Engineer: The target is the Activator of Hsp90 ATPase homologue 1/2-like C-terminal domain-containing protein from Acidimicrobiales, possibly just one domain of it: MSTFPSTPTGRVVTTGAGARLVIERTFKASIEDVWASLTEPDRLARWYGTLVGAARPGETVMVTMTAEEDAVAEPARILACDPPHRFVVEVGVQDPPWHLSVDLVETEGVTTMTFVQTLTDDVDVSDVGPGWEFYADRLTAALSGGVMPDWDADGYLDELSPHYARQRP

The starting design, our first baseline, is a 65-residue minibinder: LIEMLTDEEKVILLIYFARRLDDPEMKELYKAAREEVKKTLTKEEIVYLLEKYPDIVERYERENQ

This is the structural model for those sequences.
């Protein structure tokens, strides 16, 4: 039996500075292994997609999210990269581009990842939230060698959209 | 003009513009190149060419010397 989707961990946090989608996940893996899965092309290919380019601050990499049927390569500008703890990227050509950050902390062989997306008025969190939960489940499967979730068969949008819709800012 | 290029040349230009998106003119050229790439290449071809991009760029730079 499939155990997907995972119970969603994502929350919308609203402050005076605006709204953010925050997803926190833990992995029974070292910080170095999680970092490699997030940043190395051959590791990203297992769960996220293809990455081309040098992942250094100021550089732009091209990312194609290959699990998506109509994916096109999107530019991702690296704003910060502090291995193995943190990176910040701006993705896409829209105004403003998507602003994404990842922070990693390891305690006793368990790595906690905190993913944050700045939410703008043009982004519906009931669409992007289920998407990021899906990719977080794929990352878990890649790190553990487990079965990958399927977007449609595991019902990510229908199962998780209500969780995010009630949090719309 | 972009539609007259080879598949490799389209991807070279796509990356060239993608690295210069802070320039509004380059951003518009990027969007145009992306549409041409979507129209004329499959997802598999795009992935392949992007993976080979460092080798392609090195070859083109060498040939222009």
């Amino acid at each position: 039996m499939s155990t997907f989707p995972s119970t969603p961990t994502g929350r919308v946090v609203t402050t005076g500075a605006g709204a953010r989608l925050v997803i926190e996940r833990t992995f029974k893996a070292s910080i170095e292994d999680v970092w490699a899965s997030l940043t190395e092309p051959d590791r990203l290919a297992r769960w996220y997609g293809t990455l081309v380019g040098a992942a250094r601050p100021g550089e732009t990499v091209m990312v194609t999210m290959t699990a998506e049927e109509d994916a096109v390569a999107e530019p991702a500008r690296i704003l910060a990269c502090d291995p193995p703890h943190r990176f910040v990227v701006e993705v896409g050509v829209q105004d403003p581009p998507w602003h994404l950050s990842v922070d990693l902390v390891e305690t006793e062989g368990v790595t906690t990842m905190t993913f944050v997306q700045t939410l703008t008025d043009d982004v519906d969190v009931s669409d992007v939230g289920p998407g990021w939960e899906f990719y977080a489940d794929r990352l878990t499967a890649a790190l553990s060698g487990g079965v990958m979730p399927d977007w449609d068969a595991d019902g990510y949008l229908d199962e998780l959209s209500p969780h995010y819709a009630r949090q719309r800012p | 003009l972009i539609e007259m290029l080879t598949d490799e040349e389209k991807v070279i230009l796509l990356i060239y513009f993608a690295r210069r998106l802070d320039d509004p003119e380059m951003k518009e050229l990027y969007k145009a190149a992306r549409e041409e790439v979507k129209k004329t290449l499959t997802k598999e071809e795009i992935v392949y060419l992007l993976e080979k991009y460092p080798d392609i760029v090195e070859r083109y730079e060498r040939e222009n010397q």

What does the site look like?

Analyst: It spans strands and loops. The target's Val52, Met62, Val72, Pro75 and Val93 offer nonpolar surface, its Glu74 and Asp95 carry negative charge, and its loops expose backbone for hydrogen bonding. The binder meets it mainly with helices 2 and 3. All structures and binding changes here are computed predictions, unconfirmed by measurement.

Engineer: With aspartate in place of Val47, on the binder's helix 3, is predicted binding stronger or weaker?

Analyst: Neither; about equal. Valine rests against the target's Thr50, whereas aspartate hydrogen-bonds to its Thr64. Meanwhile, the binder's Tyr30 and Lys43 lose their hydrogen bonds to the target's backbone, so gain and loss may cancel. The baseline stays.

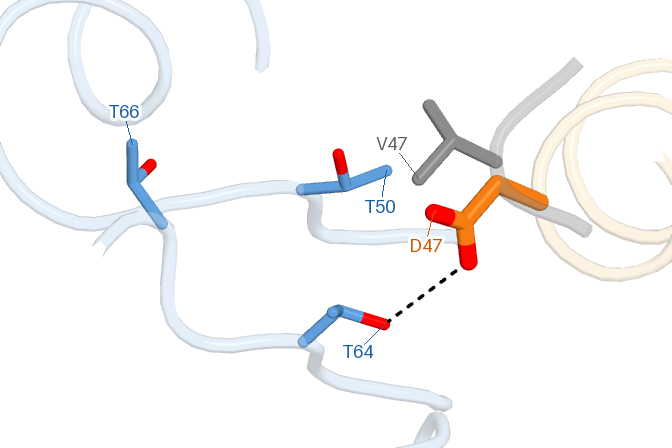
Aspartate (orange) in place of Val47 (gray), with the target's Thr50, Thr64 and Thr66 in blue. Throughout, dashed lines are the polar contacts of just the one model drawn; the text follows the consensus of the predictions, so the two can differ.

Engineer: Is glutamate in place of Leu21, in a binder loop, a predicted improvement?

Analyst: No, a large step backward. Leucine lies against the target's Pro75 and Val93, and the variant has no reliable pose. A likely reason is that a carboxylate gives up water on this nonpolar patch and gets little in return.

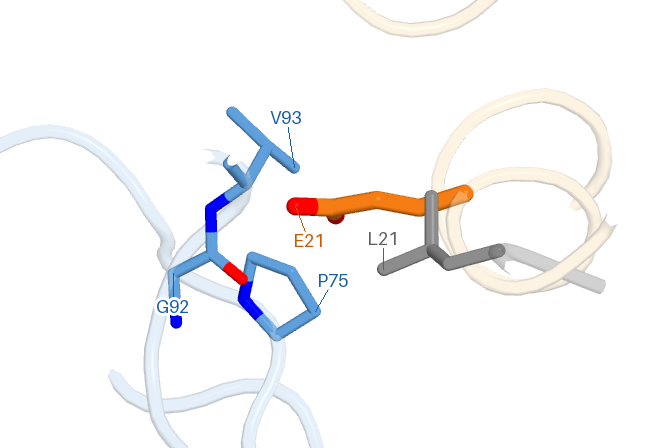
Glutamate in place of Leu21, overlaid on the baseline pose beside the target's Pro75, Gly92 and Val93.

Engineer: Would phenylalanine in place of Val47 be expected to raise or lower binding?

Analyst: Neither; it likely leaves binding unchanged. The ring packs against the target's Thr64 instead of Thr50, apparently trading one contact for another of similar worth.

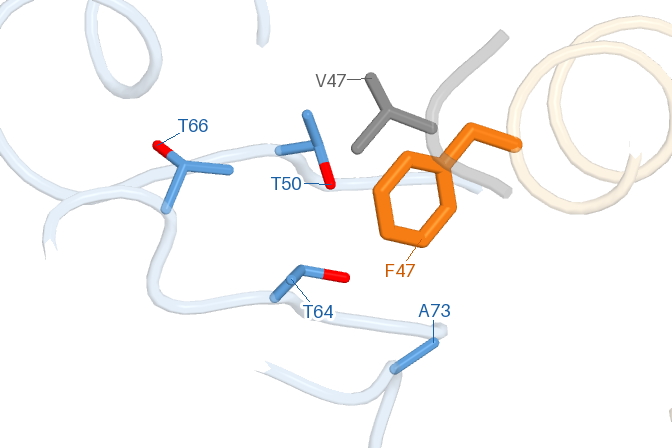
Phenylalanine in place of Val47, with the target's Thr50, Thr64, Thr66 and Ala73.

Engineer: Is the variant with phenylalanine in place of Lys27, on helix 2, modelled as a tighter or looser binder?

Analyst: Looser. Lysine forms a salt bridge with the target's Asp95, which an uncharged ring cannot do. That loss may explain the result, though the variant's own contacts are uncertain.

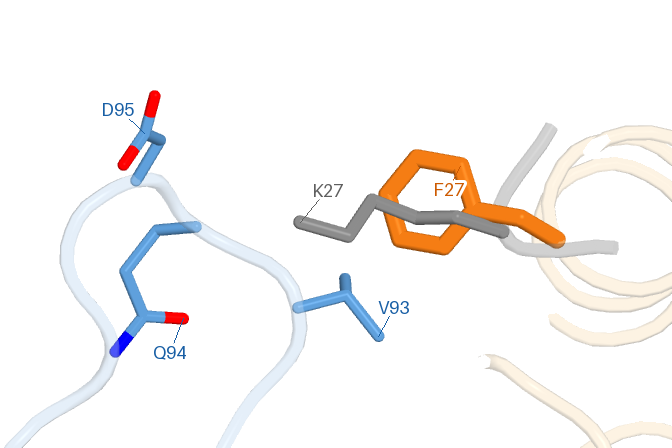
Phenylalanine in place of Lys27, with the target's Val93, Gln94 and Asp95.

Engineer: Does isoleucine in place of Leu21 make predicted binding stronger or weaker?

Analyst: It comes out about equal. Isoleucine keeps leucine's contact with the target's Val93 but drops the one with Pro75. Set beside the glutamate result, this suggests that nonpolar character matters here, with some latitude in branching. Leucine stays.

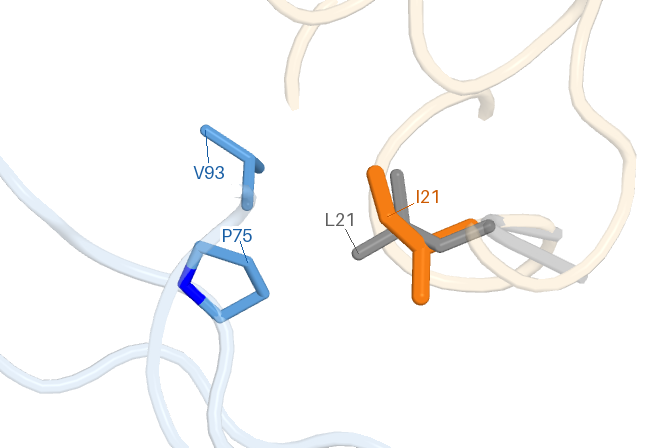
Isoleucine in place of Leu21, with the target's Pro75 and Val93.

Engineer: Take glutamine in place of Arg34, on helix 2, together with glutamate in place of Val47. Is that predicted to improve on the baseline?

Analyst: No, roughly equal. Arginine's salt bridge with the target's Glu74 gives way to a hydrogen bond from glutamine to the backbone of the target's Ala73. Glutamate loses valine's packing and only grazes the target's Thr64 and Thr66. The new bond may offset the losses, but the two effects cannot be separated.

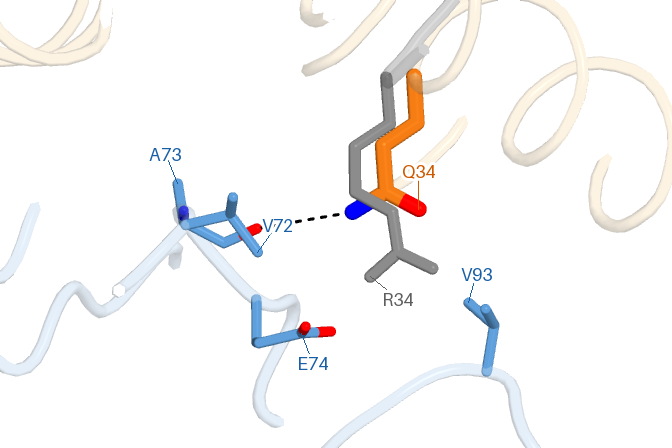
Glutamine in place of Arg34, with the target's Val72, Ala73 and Glu74.

Engineer: Should we expect isoleucine in place of Lys38, also on helix 2, to raise or lower binding?

Analyst: Lower it sharply, most likely. Lysine leans on the target's Val72, and the variant cannot be placed with confidence. The contacts don't explain so large a drop, since isoleucine can also pack against valine. Perhaps lysine's reach or its charge matters beside this acidic loop.

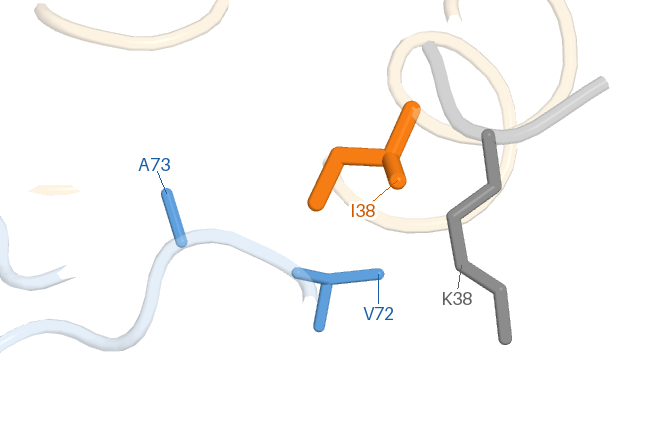
Isoleucine in place of Lys38, overlaid on the baseline pose beside the target's Val72 and Ala73.

Engineer: With asparagine in place of Arg34 and histidine in place of Lys43, is modelled binding tighter or looser?

Analyst: Neither; predicted affinity about matches the baseline. Asparagine gives up the bridge to the target's Glu74 and scarcely reaches its Ala73. On helix 3, lysine's hydrogen bonds to the target's backbone at Thr66 and Glu68 are replaced by histidine's packing and backbone bond at Ala71. This target loop seems to offer more than one foothold.

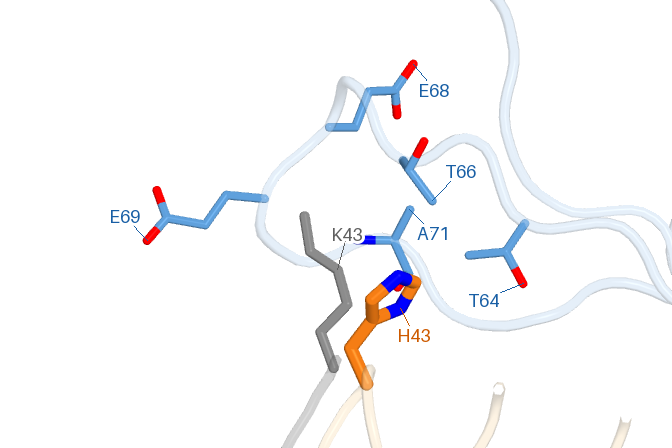
Histidine in place of Lys43, with the target's Thr66, Glu68 and Ala71.

Engineer: Stronger or weaker: what is the prediction for tryptophan in place of Leu50, on helix 3?

Analyst: Weaker. Leucine sits against the target's Val52, while the tryptophan variant has no dependable pose. Both side chains are hydrophobic, so the trouble may be the bulk of the rigid indole.

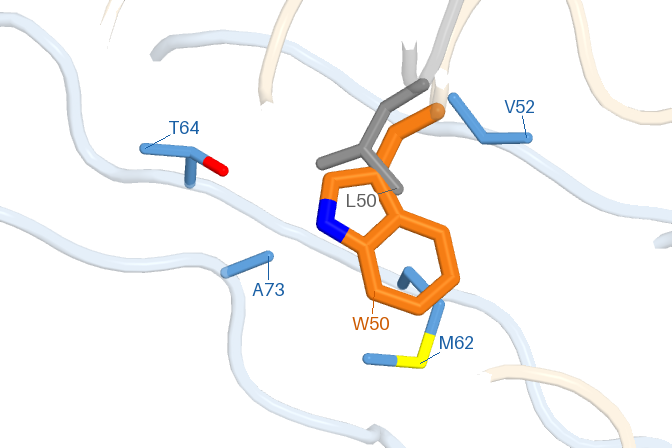
Tryptophan in place of Leu50, with the target's Val52, Met62, Thr64 and Ala73.

Engineer: Is phenylalanine in place of Leu21, combined with leucine in place of Glu51, a predicted improvement?

Analyst: No, a step backward. In the baseline, Leu21 covers the target's Pro75 and Val93, while Glu51, on helix 3, just brushes the target's Thr50 and Val52. Neither new side chain can be located reliably. The ring might fit poorly where leucine and isoleucine both serve, but either mutation could be responsible.

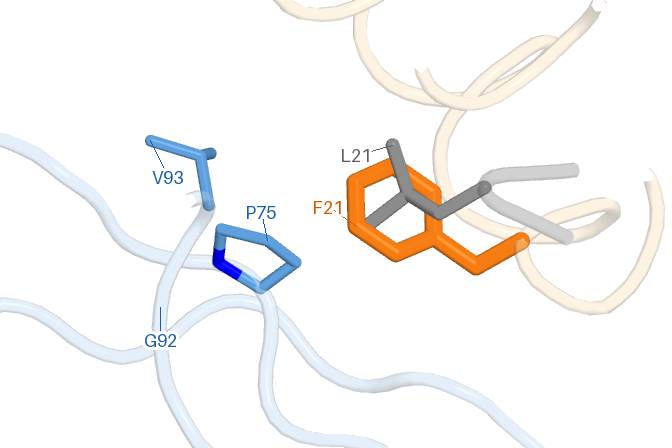
Phenylalanine in place of Leu21, with the target's Pro75, Gly92 and Val93.

Engineer: Would methionine in place of Val47 raise or lower computed binding?

Analyst: Neither, most likely. Valine's packing against the target's Thr50 becomes a glancing contact with its Thr50 and Thr66. Given how many chemistries it tolerates, position 47 appears to contribute little.

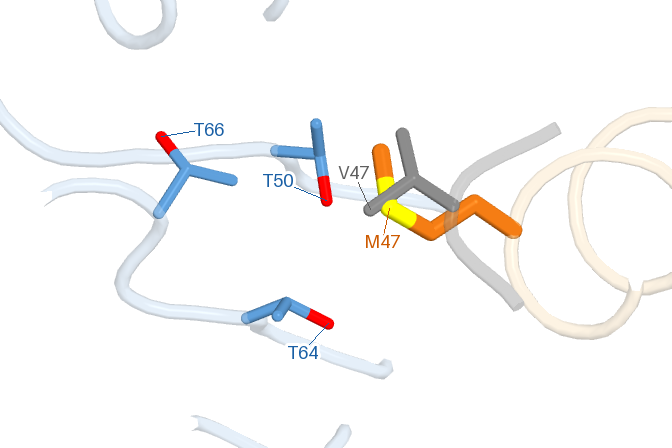
Methionine in place of Val47, with the target's Thr50, Thr64 and Thr66.

Engineer: Is the variant with tyrosine in place of Val47 and methionine in place of Leu50 predicted to be tighter or looser?

Analyst: Neither; it roughly matches the baseline. Tyrosine keeps the contact with the target's Thr50, and methionine extends leucine's reach from the target's Val52 to its Met62 and Ala73 as well. However, the binder's Tyr30 and Lys43 lose their bonds to the target's backbone, which may cancel the added packing.

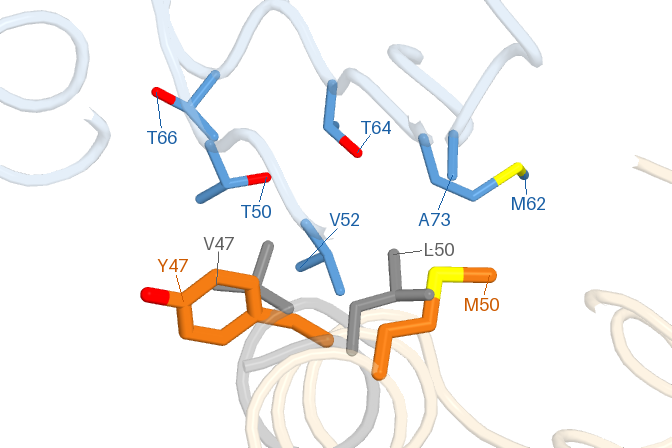
Methionine in place of Leu50 and tyrosine in place of Val47, with the target's Thr50, Val52, Met62 and Ala73.

Engineer: With leucine in place of Ala18, on helix 1, is binding expected to be stronger or weaker?

Analyst: Weaker. Alanine's methyl group already meets the target's Met62, so there may be no room for a larger side chain. The variant gives no trustworthy pose to confirm that. The starting design remains the baseline.

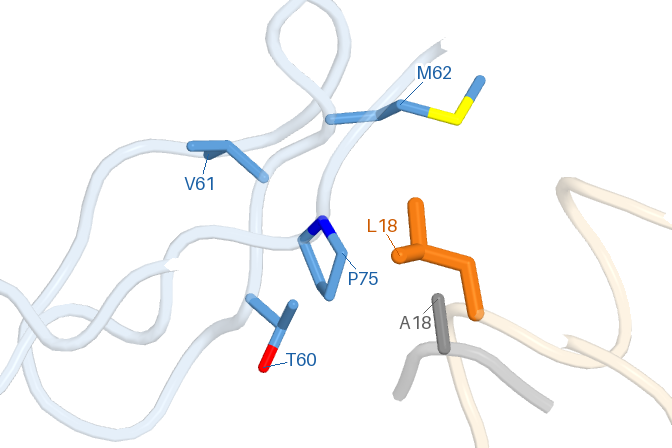
Leucine in place of Ala18, with the target's Thr60, Met62 and Pro75.

Engineer: Is phenylalanine in place of Pro54, on helix 3, predicted to be an improvement?

Analyst: Yes, a large one. Proline hardly reaches the target's Val52, whereas phenylalanine spreads across its Val52, Gly53 and Met62. Glycine has no side chain, which plausibly leaves room for a flat ring, and removing proline may also steady the helix. The gain comes despite two new like-charge approaches: binder Glu58 near target Glu59, and binder Arg62 near target Arg56. This variant becomes the baseline.

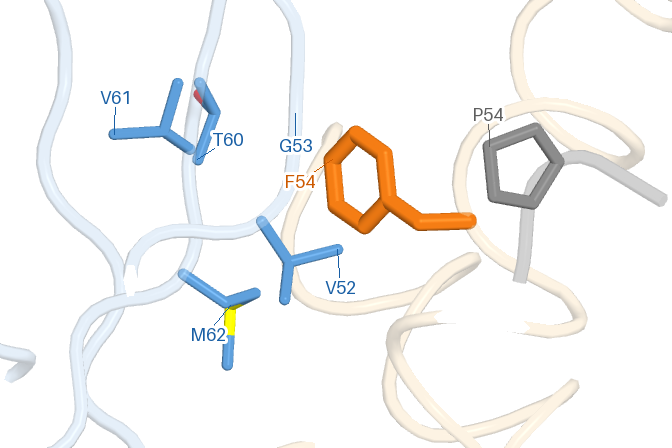
Phenylalanine in place of Pro54, with the earlier binder overlaid on the new pose beside the target's Val52, Gly53 and Met62.

Engineer: On that baseline, would arginine in place of Lys31 plus glutamine in place of Arg34 be expected to raise or lower binding?

Analyst: Raise it, most likely. On helix 2, Arg31 keeps lysine's packing against the target's Val93, and adds a hydrogen bond to that residue's backbone and a salt bridge with the target's Asp95. A guanidinium group is well suited to serving several partners. Gln34 keeps a contact with the target's Val72 and trades the Glu74 bridge for a backbone bond at Ala73. Neither mutation appears alone, so the credit goes to the pair, and both join the baseline.

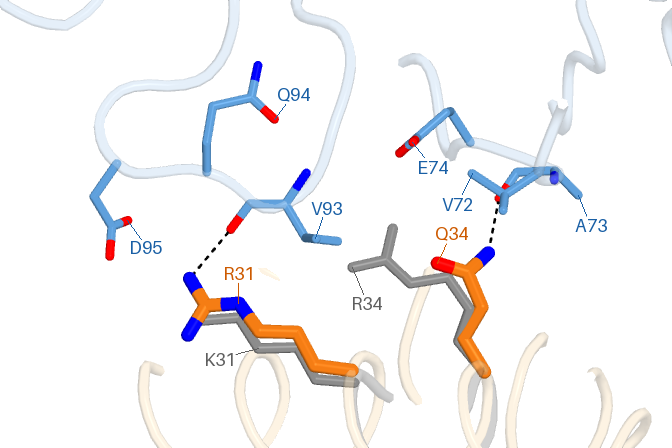
Glutamine in place of Arg34 and arginine in place of Lys31, with the target's Val72, Ala73, Glu74, Val93 and Asp95.

Engineer: Does methionine in place of Tyr30, on helix 2, give tighter or looser predicted binding?

Analyst: Far looser. Tyrosine packs against the target's Met62, Pro75 and Val93 while hydrogen-bonding to its backbone at Ala73. The variant's placement is unresolved, but methionine has neither the broad ring nor the hydroxyl, and probably cannot tie those parts of the site together.

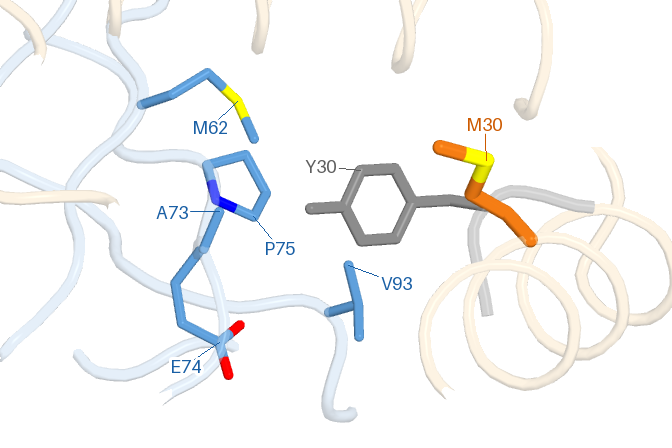
Methionine in place of Tyr30, overlaid on the baseline pose beside the target's Met62, Ala73, Pro75 and Val93.

Engineer: Is computed binding stronger or weaker with glutamate in place of Ala18?

Analyst: Much weaker. In this baseline, alanine lightly touches the target's Thr60, Met62 and Pro75, and no convincing pose emerges with glutamate. Since leucine also fares poorly here, size is a plausible shared cause, and a charge in mostly nonpolar surroundings may add to the cost.

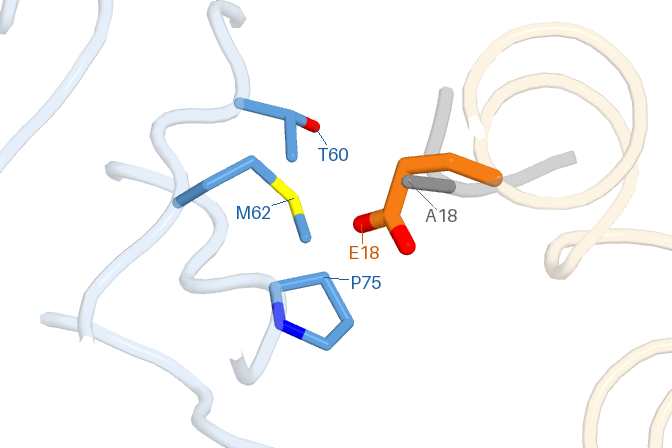
Glutamate in place of Ala18, overlaid on the baseline pose beside the target's Thr60, Met62 and Pro75.

Engineer: Do glycine in place of Tyr30 and methionine in place of Phe54 together make a predicted improvement?

Analyst: No, a large step backward. Glycine removes tyrosine's packing and hydrogen bond and may loosen helix 2, while methionine replaces the ring lying over the target's Val52, Gly53 and Met62. The new contacts are uncertain, and the loss cannot be divided between the mutations.

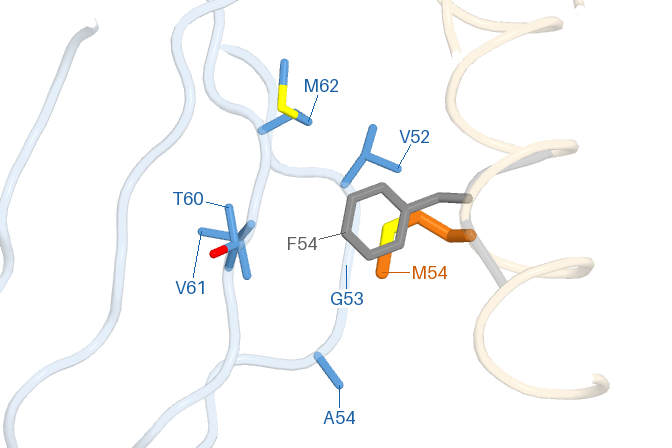
Methionine in place of Phe54, overlaid on the baseline pose beside the target's Val52, Gly53 and Met62.

Engineer: Would leucine in place of Ile46, on helix 3, be expected to raise or lower binding?

Analyst: Raise it greatly, most likely. Isoleucine only skims the target's Ala73, while leucine settles against its Ala71 and Val72. Leucine branches one carbon farther from the backbone, which may fit this loop better. Elsewhere, the binder's Ala18 regains packing with target Met62, its Gln34 adds a bond to the backbone of target Ala71, and its Lys38 meets target Asp70. A salt bridge between binder Arg19 and target Glu59 is lost. The mutation is kept.

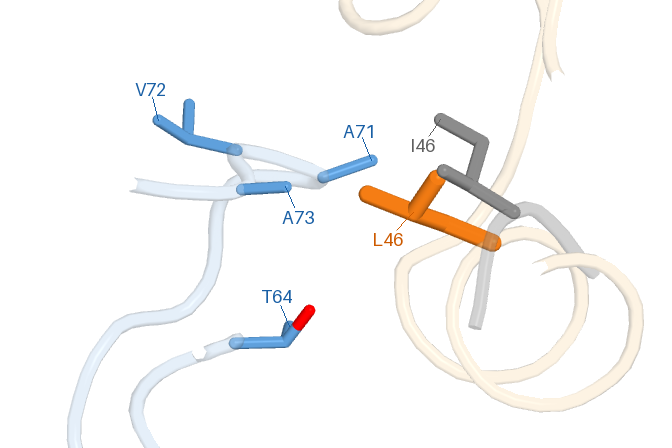
Leucine in place of Ile46, with the target's Thr64, Ala71, Val72 and Ala73.

Engineer: Which design is best overall?

Analyst: The one with arginine in place of Lys31, glutamine in place of Arg34, leucine in place of Ile46 and phenylalanine in place of Pro54. Its predicted binding is far better than the starting design's, and its interface is modelled with confidence. Its sequence is: LIEMLTDEEKVILLIYFARRLDDPEMKELYRAAQEEVKKTLTKEELVYLLEKYFDIVERYERENQ

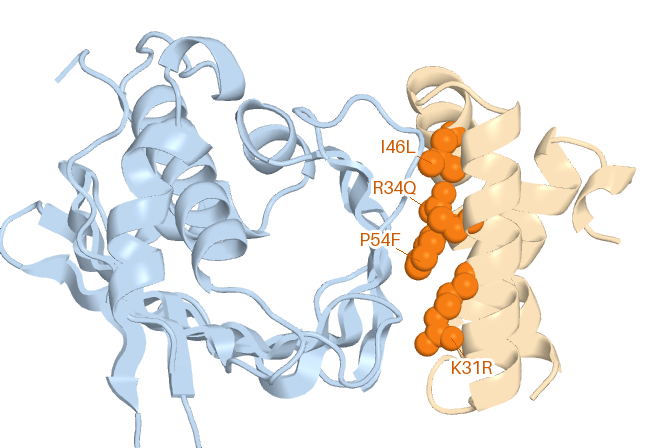
The final complex, with the target pale blue, the binder pale orange and the side chains that differ from the start as orange spheres.

Engineer: What does this target want from a binder?

Analyst: The predictions favor closely fitted nonpolar contacts. Binder position 30 suits a tyrosine spanning the target's Met62, Pro75 and Val93. Position 54 suits a phenylalanine over the target's Val52, Gly53 and Met62, and position 46 a leucine against its Ala71 and Val72. Those two large gains both arise where the original side chain hardly reaches the target. Supporting them are a small alanine at 18, leucine or isoleucine at 21, and a medium-sized nonpolar side chain at 50.

Around that core, the predictions favor long polar side chains: the binder's Lys27 and Arg31 facing the target's Asp95, and its Gln34, Lys38 and Lys43 along the target loop from Thr66 to Ala73. Binder position 47 is permissive, and 34 and 43 show some latitude in paired mutations.

They disfavor enlarging Ala18, putting an acid at 21, crowding position 50 with tryptophan, swapping Lys27 or Lys38 for the hydrophobic residues tried, and giving up Tyr30. New contacts also bring no predicted gain in the variants where Tyr30 and Lys43 both lose their hydrogen bonds to the target's backbone.